A nanobody against a cupin domain-containing protein from Methylocella

The target is a cupin domain-containing protein from a Methylocella species; cupins are a large protein family named for their small barrel-shaped fold. The binder is a nanobody, a single antibody domain that grips mainly through three loops, CDR1, CDR2 and CDR3. Residues are numbered straight along each chain as shown, not by an antibody scheme.

Target sequence: MIRAAAFVTLCALCTSPALAVEMVRLPDGAAAKYAPAPASLPKGTLLATIQGDPSKPGPFALRIKFPPHTVVAPHTHSADETLTIFSGVLRHEMGEKLDMAAGEKVGAGGFVYLPANMPHSVWTEDEPVELQVTGTGPFGLNYVNPADDPSKTH

Starting binder sequence: QVQLQESGGGLVQPGGSLRLSCAASGRTSNNYRAGWFRQAPGKGREFVASISSDGDDTDYTDSVKGRFTISRDNAKNTMYLQMNNLKPEDTATYYCARGGLGGPLKTPEEADHWGQGTQVTVSS

Here is the predicted structure of the unmutated complex.
């Protein structure tokens, strides 16, 4: 009779090395799985996690869809942020104050790199915007004025 | 939109165990960190434990390490806190929380949703 218990034990050992990092592939961007963003972003915002987890140390990639007429008030992140615009025109302004008459326009293919803790704001006008954020977590989203945090607005 | 509901609190003797649950309802996005805070009378909410969206990264305050275990079941939209070897100083109202975008969920300001709280009382 074969020692079946010994073979079962060997199979259990084969499952021990849970390797951390796997390749992430999204050959067709239309397959990204968008869901409502956390309440710290404005209502109607959609977010897809493409790679990693922005709440953990390590690389992450997120995609965000902003509705038209959306404002993310002046805020910082605890990590560097790289934005790439896929569609629409994102308005972007450095500083602790929102001045919607200023701010630059960043269209499709546009790119913004923001060092950690640098205050900025973004907004959309008449069209929606889709963009990708990449960085190394923990990322965070910290409003300059806590009253501007949509998750705390009543 | 999202509602968080704790359960499993109660009165227990020192050395005893409780398991808290936090069920999420309303919406189903699971790509955020979740955790537990507690509040004793006259104090602010204190961090207890947090867990990443996929469950593989956990963090604990020093006073509960080795006694408490956080876990989550994303198919059920439920997070758990197994509390063993409970001590009188663990007496508090326990709150579950969901993090906002990307923070480690170590402070109450990093949470964007809270449950209503469940009382845990450890008394002889």
């Amino acid at each position: 009779m074969i020692r079946a218990a010994a073979f079962v034990t060997l199979c259990a050992l084969c499952t021990s090395p849970a390797l951390a990092v796997e390749m992430v592939r999204l050959p067709d961007g239309a397959a990204a799985k968008y869901a409502p963003a956390p309440a710290s972003l404005p209502k109607g915002t959609l977010l897809a996690t493409i790679q990693g987890d922005p709440s953990k140390p390590g690389p992450f990639a997120l995609r965000i869809k902003f509705p038209p007429h959306t404002v993310v008030a002046p805020h910082t992140h605890s990590a560097d942020e790289t934005l790439t615009i896929f569609s629409g025109v994102l308005r972007h302004e450095m500083g602790e104050k929102l001045d919607m008459a200023a701010g630059e326009k960043v269209g499709a293919g546009g790119f913004v790199y923001l060092p950690a803790n640098m205050p900025h704001s973004v907004w959309t006008e008449d069209e929606p915007v889709e963009l990708q954020v990449t960085g190394t977590g923990p990322f965070g989203l910290n409003y300059v004025n806590p009253a501007d945090d949509p998750s705390k607005t009543h | 939109q999202v509602q968080l509901q704790e359960s499993g609190g109660g009165l227990v003797q020192p050395g005893g165990s409780l398991r808290l649950s936090c069920a999420a309802s309303g919406r189903t996005s699971n790509n955020y960190r979740a955790g537990w805070f507690r509040q004793a009378p006259g104090k602010g909410r204190e961090f207890v434990a947090s867990i990443s969206s996929d469950g593989d990264d956990t963090d604990y305050t020093d006073s509960v390490k080795g006694r408490f275990t956080i876990s989550r079941d994303n198919a059920k939209n439920t997070m758990y806190l197994q509390m063993n070897n409970l001590k009188p100083e663990d007496t508090a109202t326990y709150y579950c929380a969901r993090g906002g975008l990307g923070g480690p969920l170590k402070t109450p300001e990093e949470a964007d949703h809270w449950g209503q709280g469940t009382q845990v009382t450890v008394s002889s």

All the structures here, and every claim about predicted stronger or weaker binding, come from a model's predictions; none of it has been tested at the bench.

In the starting model, all three loops sit on a patch of the target rich in proline and leucine, with a few polar and charged residues at its edges. In CDR1, R27 rests on the target's P36 and R33 on its S55. In CDR2, S53 hydrogen-bonds to the target's D53, D54 and D56 form salt bridges with its K56, and S52 and D57 lie against that same lysine. CDR3 does the most. L101 sits on F139 and L141 and its backbone bonds to S40; G102 pairs backbone to backbone with F139 and G140; the backbones of E109 and A111 reach K152; and D112 and H113 lie against A39, with the D112 side chain also bonding to the A39 backbone.

Each trial below changes the best design so far, called the parent.

Trial 1 makes the mutation D112H, late in CDR3. In the parent, the acidic D112 touches the target's A39 and hydrogen-bonds to its backbone. Against the parent, the D112H variant is predicted to lose on affinity, so the parent stays. The model does not settle on a placement for H112, so there are no new contacts to read. A likely reason is the loss of the aspartate's negative charge and the bond it makes.

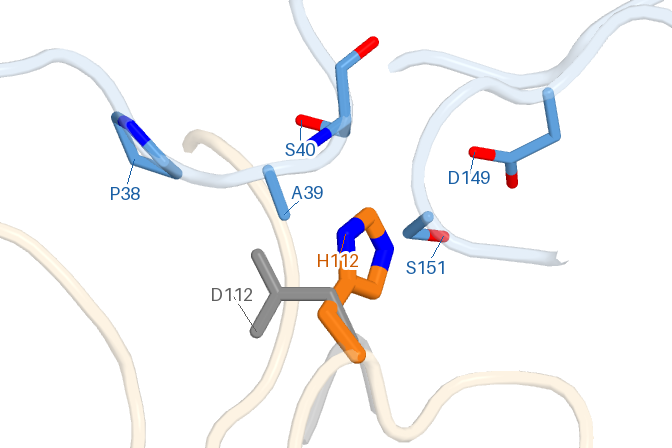
Close-up of D112H, with the old side chain in gray, the new one in orange and target residues P38, A39, S40, D149 and S151 in blue. The close-ups each come from a single predicted structure, whose polar contacts are dashed; the description keeps to bonds found in a majority of the models.

Trial 2 combines N31D in CDR1 with G103A in CDR3. N31 only grazes the target's T49, and G103 makes slight contact with S55 and G140. With N31D and G103A together, this binder is predicted to hold the target more tightly, and it becomes the new parent. D31 has no lasting contact, A103 keeps the same light touches, and the neighboring L101 now also reaches L41. That extra greasy contact may help, but the two mutations cannot be separated.

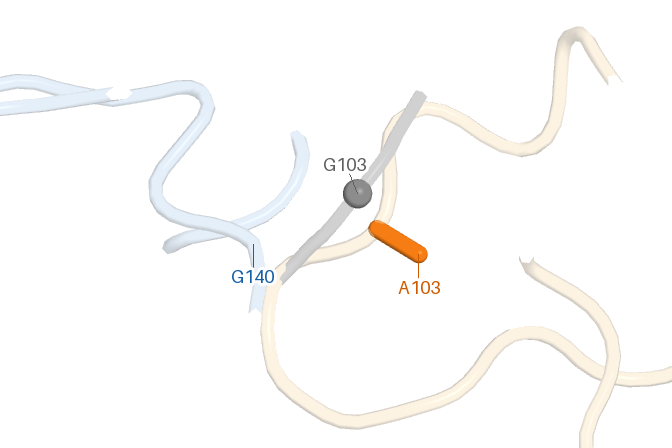
Close-up of G103A, with target residue G140 drawn.

Trial 3 makes three mutations in CDR3: G102A, A103K and D112H. In the parent, G102 pairs its backbone with the target's F139 and G140, A103 lightly touches S55 and G140, and D112 bonds to the backbones of A39 and S40 and to S151. There is reason to expect, from the modelling, that this trio makes binding far weaker; the parent stays. None of the three new residues is placed reliably. D112H is also predicted to lose on its own in trial 1, but how much each mutation contributes here is unknown.

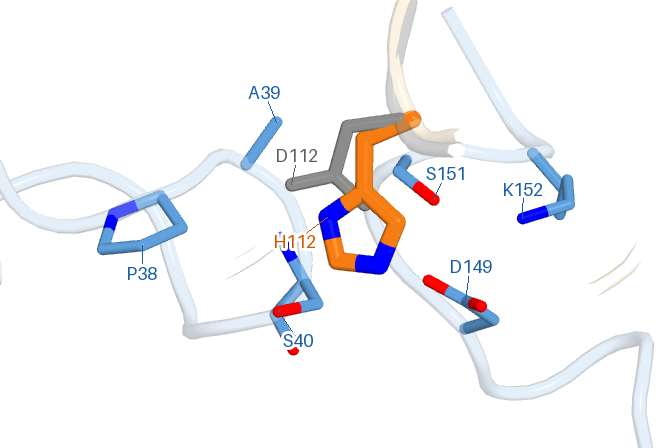
Close-up of D112H, the variant laid onto the earlier design's pose, with target residues P38, A39, S40, D149, S151 and K152 drawn.

Trial 4 pairs T28I in CDR1 with S53K in CDR2. T28 has no lasting contact, while S53 hydrogen-bonds to the target's D53. Against the parent, the T28I and S53K variant is predicted to win on affinity, and it is carried forward. K53 now lies against the target's D53 and bonds to the backbone of G52, while the binder's D54 gives up its salt bridge with K56. A positive lysine beside a negative aspartate is sensible chemistry, though I28 touches nothing steadily and its share is unclear.

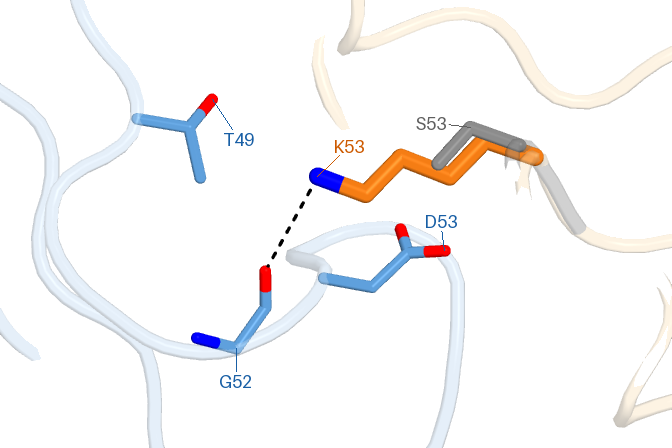
Close-up of S53K, with target residues T49, G52 and D53 drawn.

Trial 5 brings R27Y in CDR1 and G100L in CDR3. Both old residues touch the target lightly, R27 at P36 and G100 at P38 and S40. With R27Y and G100L, this binder is predicted to hold the target far more loosely, so the parent stays. Neither new side chain is placed with confidence. Leucine is much bulkier than glycine and may not fit at 100, but R27Y could share the blame.

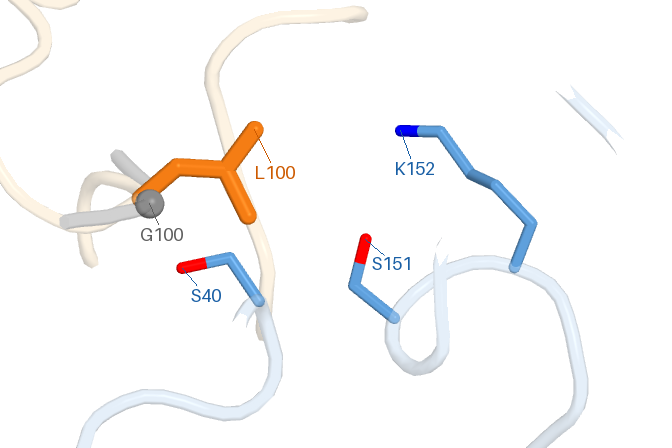
Close-up of G100L, with target residues S40, S151 and K152 drawn.

Trial 6 combines S29Y in CDR1, K53R in CDR2 and P104I in CDR3. S29 has no lasting contact, K53 works at the target's G52 and D53, and P104 lies on P138. The modelling gives reason to expect that these three together leave predicted binding neither stronger nor weaker, so the parent is kept. Y29 grazes P36, R53 keeps the bond to the G52 backbone but not the contact with D53, and I104 still covers P138. Elsewhere, S52 gains K56 and G102 loses its pairing with F139. Small gains and losses may simply cancel.

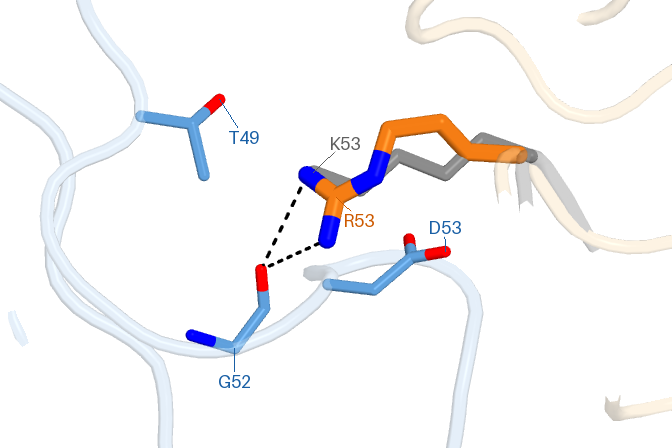
Close-up of K53R, with target residues T49, G52 and D53 drawn.

Trial 7 makes S29K in CDR1 and G102L in CDR3. S29 is idle in the parent; G102 holds its backbone pairing with the target's F139 and G140. Against the parent, the S29K and G102L variant is predicted to lose heavily on affinity, and the parent stays. K29 is idle too. L102 lies on P54 instead of pairing with F139 and G140, while L101 leaves L41 and D112 leaves A39. The likely reason is that a bulky side chain at 102 disturbs the close backbone pairing.

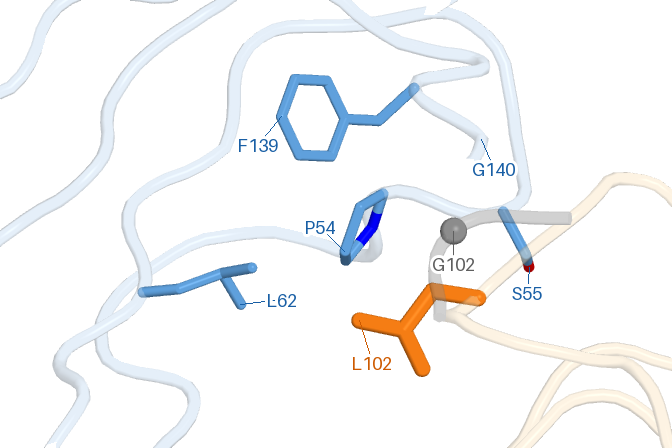
Close-up of G102L, with target residues P54, S55, L62, F139 and G140 drawn.

Trial 8 joins R33P in CDR1 with G100T in CDR3. R33 rests on the target's S55, and G100 lightly touches P38 and S40. With R33P and G100T, this binder is expected to hold the target far more loosely; the parent stays. Neither new residue has a reliable placement. Proline lacks arginine's length, charge and polar tip, which may matter, but G100T changes at the same time.

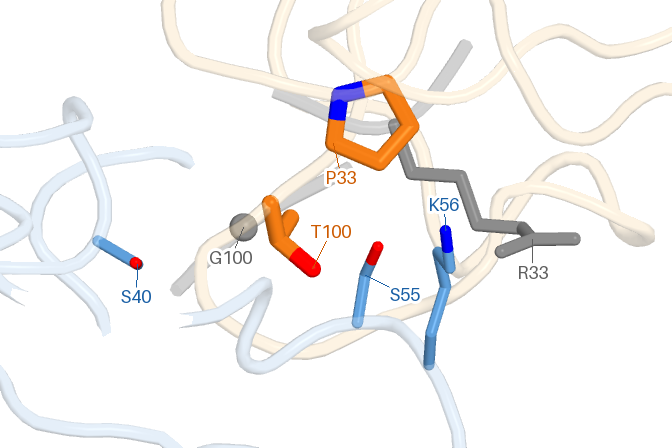
Close-up of R33P and G100T, with target residues S40, S55 and K56 drawn.

Trial 9 tests R27I in CDR1 with A103L in CDR3. R27 grazes the target's P36, and A103 lightly touches S55 and G140. There is reason to expect, again by computation, that the pair makes binding far weaker, so the parent stays. Yet I27 lies more fully on P36 and L103 on G140. These contacts do not explain the result, a useful reminder that more touching does not always mean better predicted binding.

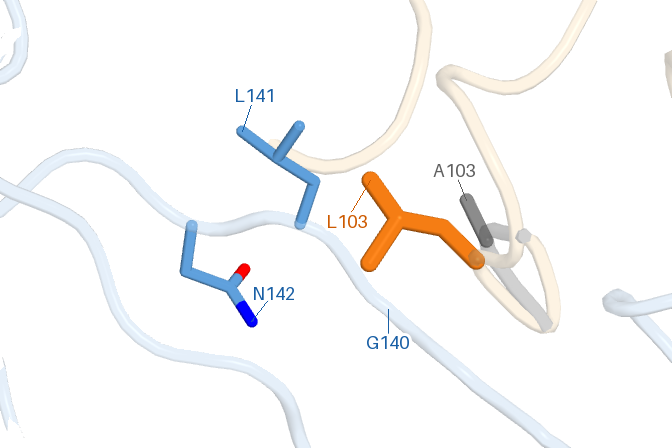
Close-up of A103L, with target residues G140, L141 and N142 drawn.

Trial 10 makes D31K in CDR1 and G102S in CDR3. D31 has no lasting contact, while G102 pairs with the backbones of the target's F139 and G140. Against the parent, the D31K and G102S variant is predicted to lose badly on affinity, and the parent stays. The model gives no dependable position for either new residue. Even serine's small side chain may be too much at 102, but D31K also reverses a charge, so the cause is open.

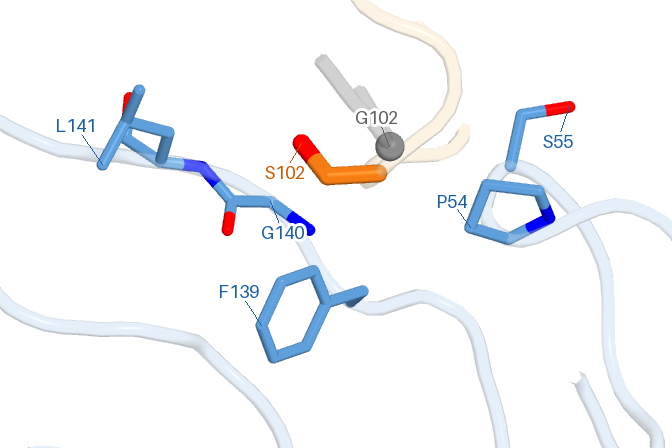
Close-up of G102S, the variant laid onto the earlier design's pose, with target residues P54, S55, F139, G140 and L141 drawn.

Trial 11 combines K53R in CDR2 with L101I and G102N in CDR3. K53 works at the target's G52 and D53. L101 nestles among P38, L41 and L141, with backbone bonds to S40 and L141, and G102 pairs with F139 and G140. With all three mutations, this binder is predicted to hold the target far more loosely; the parent stays. No new contacts can be read with confidence. K53R sits in the roughly neutral trio of trial 6, so the CDR3 pair is the likelier source, though neither member is isolated.

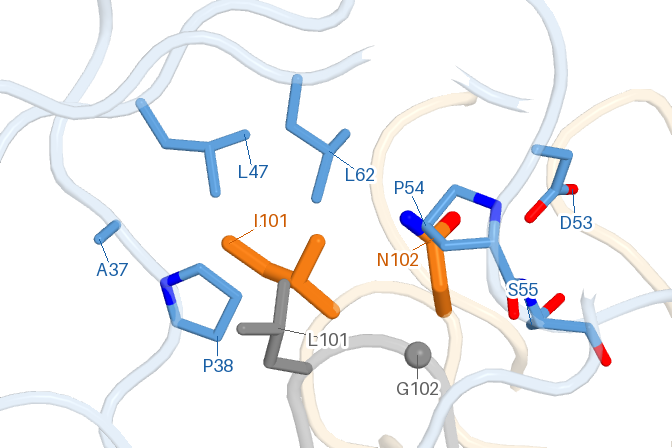
Close-up of L101I and G102N, the variant laid onto the earlier design's pose, with target residues A37, P38, L47, D53, P54, S55 and L62 drawn.

Trial 12 makes D31V and A34M in CDR1 and A103H in CDR3. D31 and A34 have no lasting contact, and A103 lightly touches the target's S55 and G140. This trio is predicted to make binding to the target stronger, and it becomes the new parent. H103 lies on G140 and hydrogen-bonds to N142 and to the backbone of L141. N30 now bonds to the backbone of P36, and Y32 bonds to T49 and touches D53, while K53 leaves D53 and D112 leaves A39. Histidine's polar ring plausibly suits this spot, but V31 and M34, which touch nothing steadily, may also contribute.

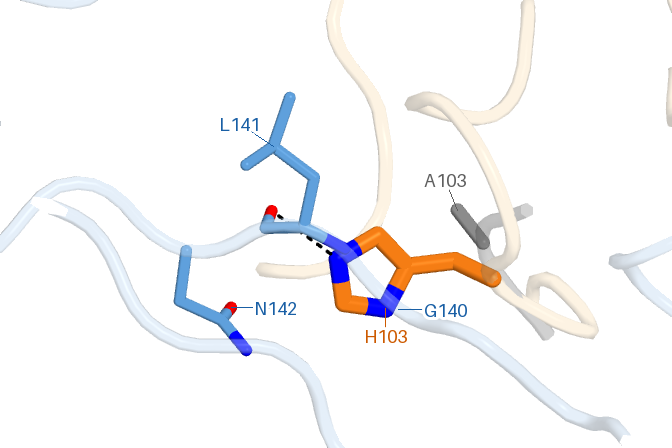
Close-up of A103H, with target residues G140, L141 and N142 drawn.

Trial 13 makes the single mutation G100P in CDR3, where G100 grazes the target's S40. Against the parent, the G100P variant is predicted to lose by a wide margin on affinity, so the parent stays. P100 has no trustworthy placement. Proline is much more rigid than glycine, so the loop probably cannot keep its shape.

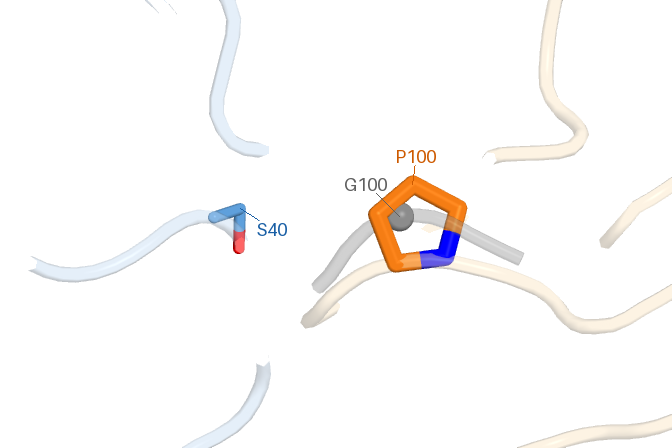
Close-up of G100P, with target residue S40 drawn.

Trial 14 pairs R98H with G102Y, both in CDR3. R98 grazes the target's A39, and G102 pairs with the backbones of F139 and G140. With R98H and G102Y, this binder is predicted to hold the target far more loosely, and the parent stays. H98 loses its touch. Y102 covers F139, G140 and L141 but pairs only with G140; L101 shifts toward L47, P54 and S55, and Y32 lets go of L47, T49 and D53. The large ring probably pushes its neighbors out of place.

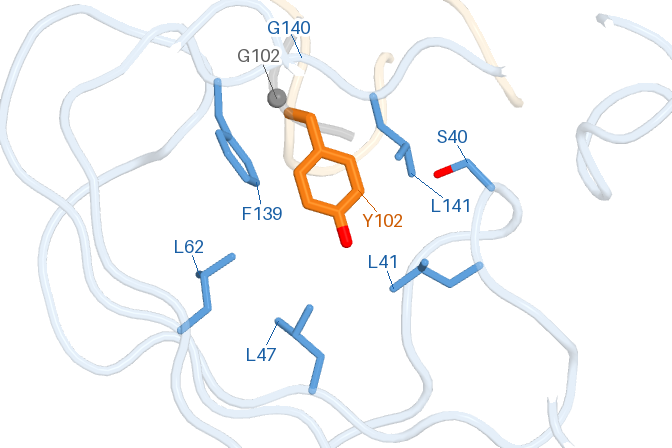
Close-up of G102Y, with target residues S40, L41, L47, L62, F139, G140 and L141 drawn.

Trial 15 makes R27K in CDR1 and D112F in CDR3. R27 lightly touches the target's A35 and P36, and D112 lies on S151. The computed result gives reason to expect that this pair makes binding far weaker; the parent stays. K27 has no lasting contact. F112 reaches both A39 and S151, but the backbone of A111 loses its bond to K152. Losing the acid at 112 is a plausible cause, in line with trial 1, though R27K may add to it.

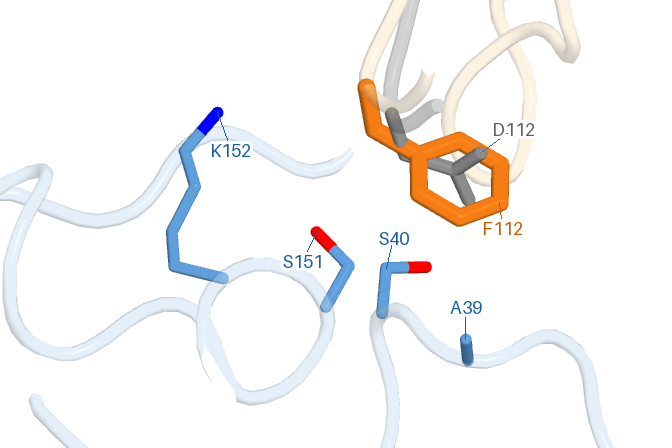
Close-up of D112F, with target residues A39, S40, S151 and K152 drawn.

Trial 16 makes the single mutation D57Y in CDR2, where D57 lies against the target's K56. Against the parent, the D57Y variant is predicted to win on affinity, and it becomes the new parent. Y57 covers both K56 and P57, and R33 gains hydrogen bonds to the side chain and backbone of S55. A broad aromatic ring suits a proline and the greasy stem of a lysine, which is the likely reason.

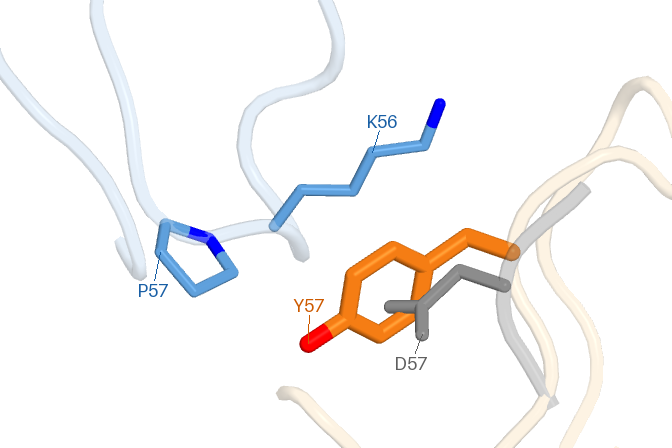
Close-up of D57Y, with target residues K56 and P57 drawn.

Trial 17 makes the single mutation R33K in CDR1, where R33 touches the target's S55 and hydrogen-bonds to its side chain and backbone. With R33K, this binder is predicted to hold the target far more loosely, so the parent stays. K33 still touches S55 but loses both kinds of bond. N30 also drops P36, and Y32 trades T49 and D53 for the backbone of A39. The positive charge is kept, so charge alone seems not to be enough here.

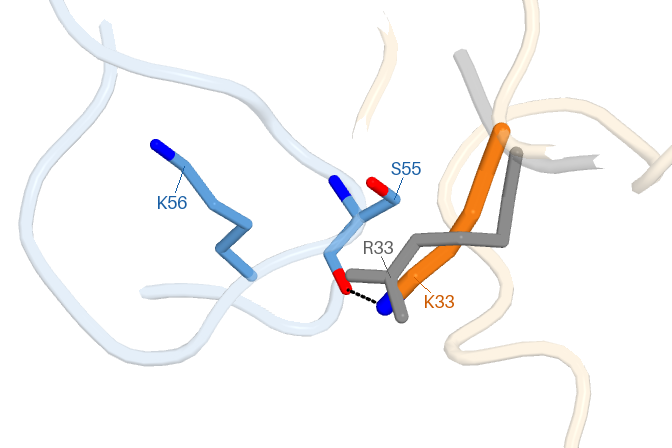
Close-up of R33K, with target residues S55 and K56 drawn.

The best design overall is therefore the one from trial 16. It carries T28I, N31V, A34M, S53K, D57Y and G103H relative to the start, and is predicted to bind far more strongly than the starting design.

Final binder sequence: QVQLQESGGGLVQPGGSLRLSCAASGRISNVYRMGWFRQAPGKGREFVASISKDGDYTDYTDSVKGRFTISRDNAKNTMYLQMNNLKPEDTATYYCARGGLGHPLKTPEEADHWGQGTQVTVSS

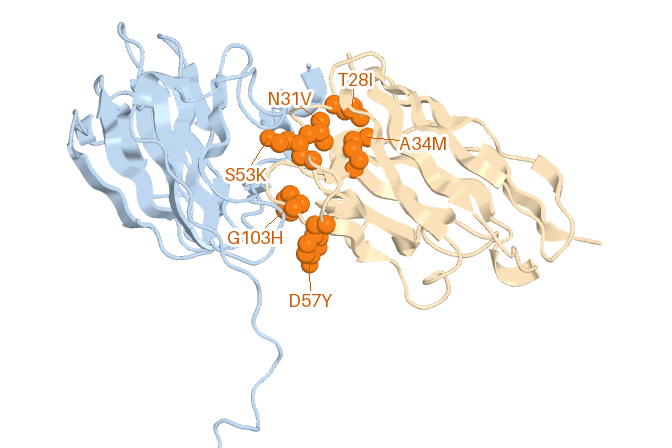
The whole final complex, with the target in pale blue, the binder in pale orange and the side chains that differ from the start shown as orange spheres.

What does this target want from a binder? The predictions favor a CDR3 that lies close to the strand and loop around F139 to N142. Position 102 is best left as glycine: every replacement, from serine to tyrosine, comes with a large predicted loss, though always alongside other mutations. Position 100 also favors glycine, and there proline alone brings a large predicted loss. Next to them, L101 fills a greasy pocket formed by P38, L41 and L141 and is worth keeping, although its one replacement is not isolated. At 103, a polar ring that can hydrogen-bond looks better than leucine or lysine, again with other changes in play. At 112, keep the acid, since histidine alone already costs affinity in the model.

In CDR1, R33 needs to stay arginine, because even lysine is predicted to lose heavily. R27 is best left alone, though its replacements are never tested singly. In CDR2, position 57 favors a broad aromatic side chain over K56 and P57, the clearest single predicted gain. Position 53 seems to suit a long, positive side chain near the target's D53 and G52, with lysine or arginine both tolerable. Above all, the predictions favor avoiding added bulk or stiffness where CDR3 runs tight against the target, and they warn that extra contacts alone do not guarantee a better predicted affinity.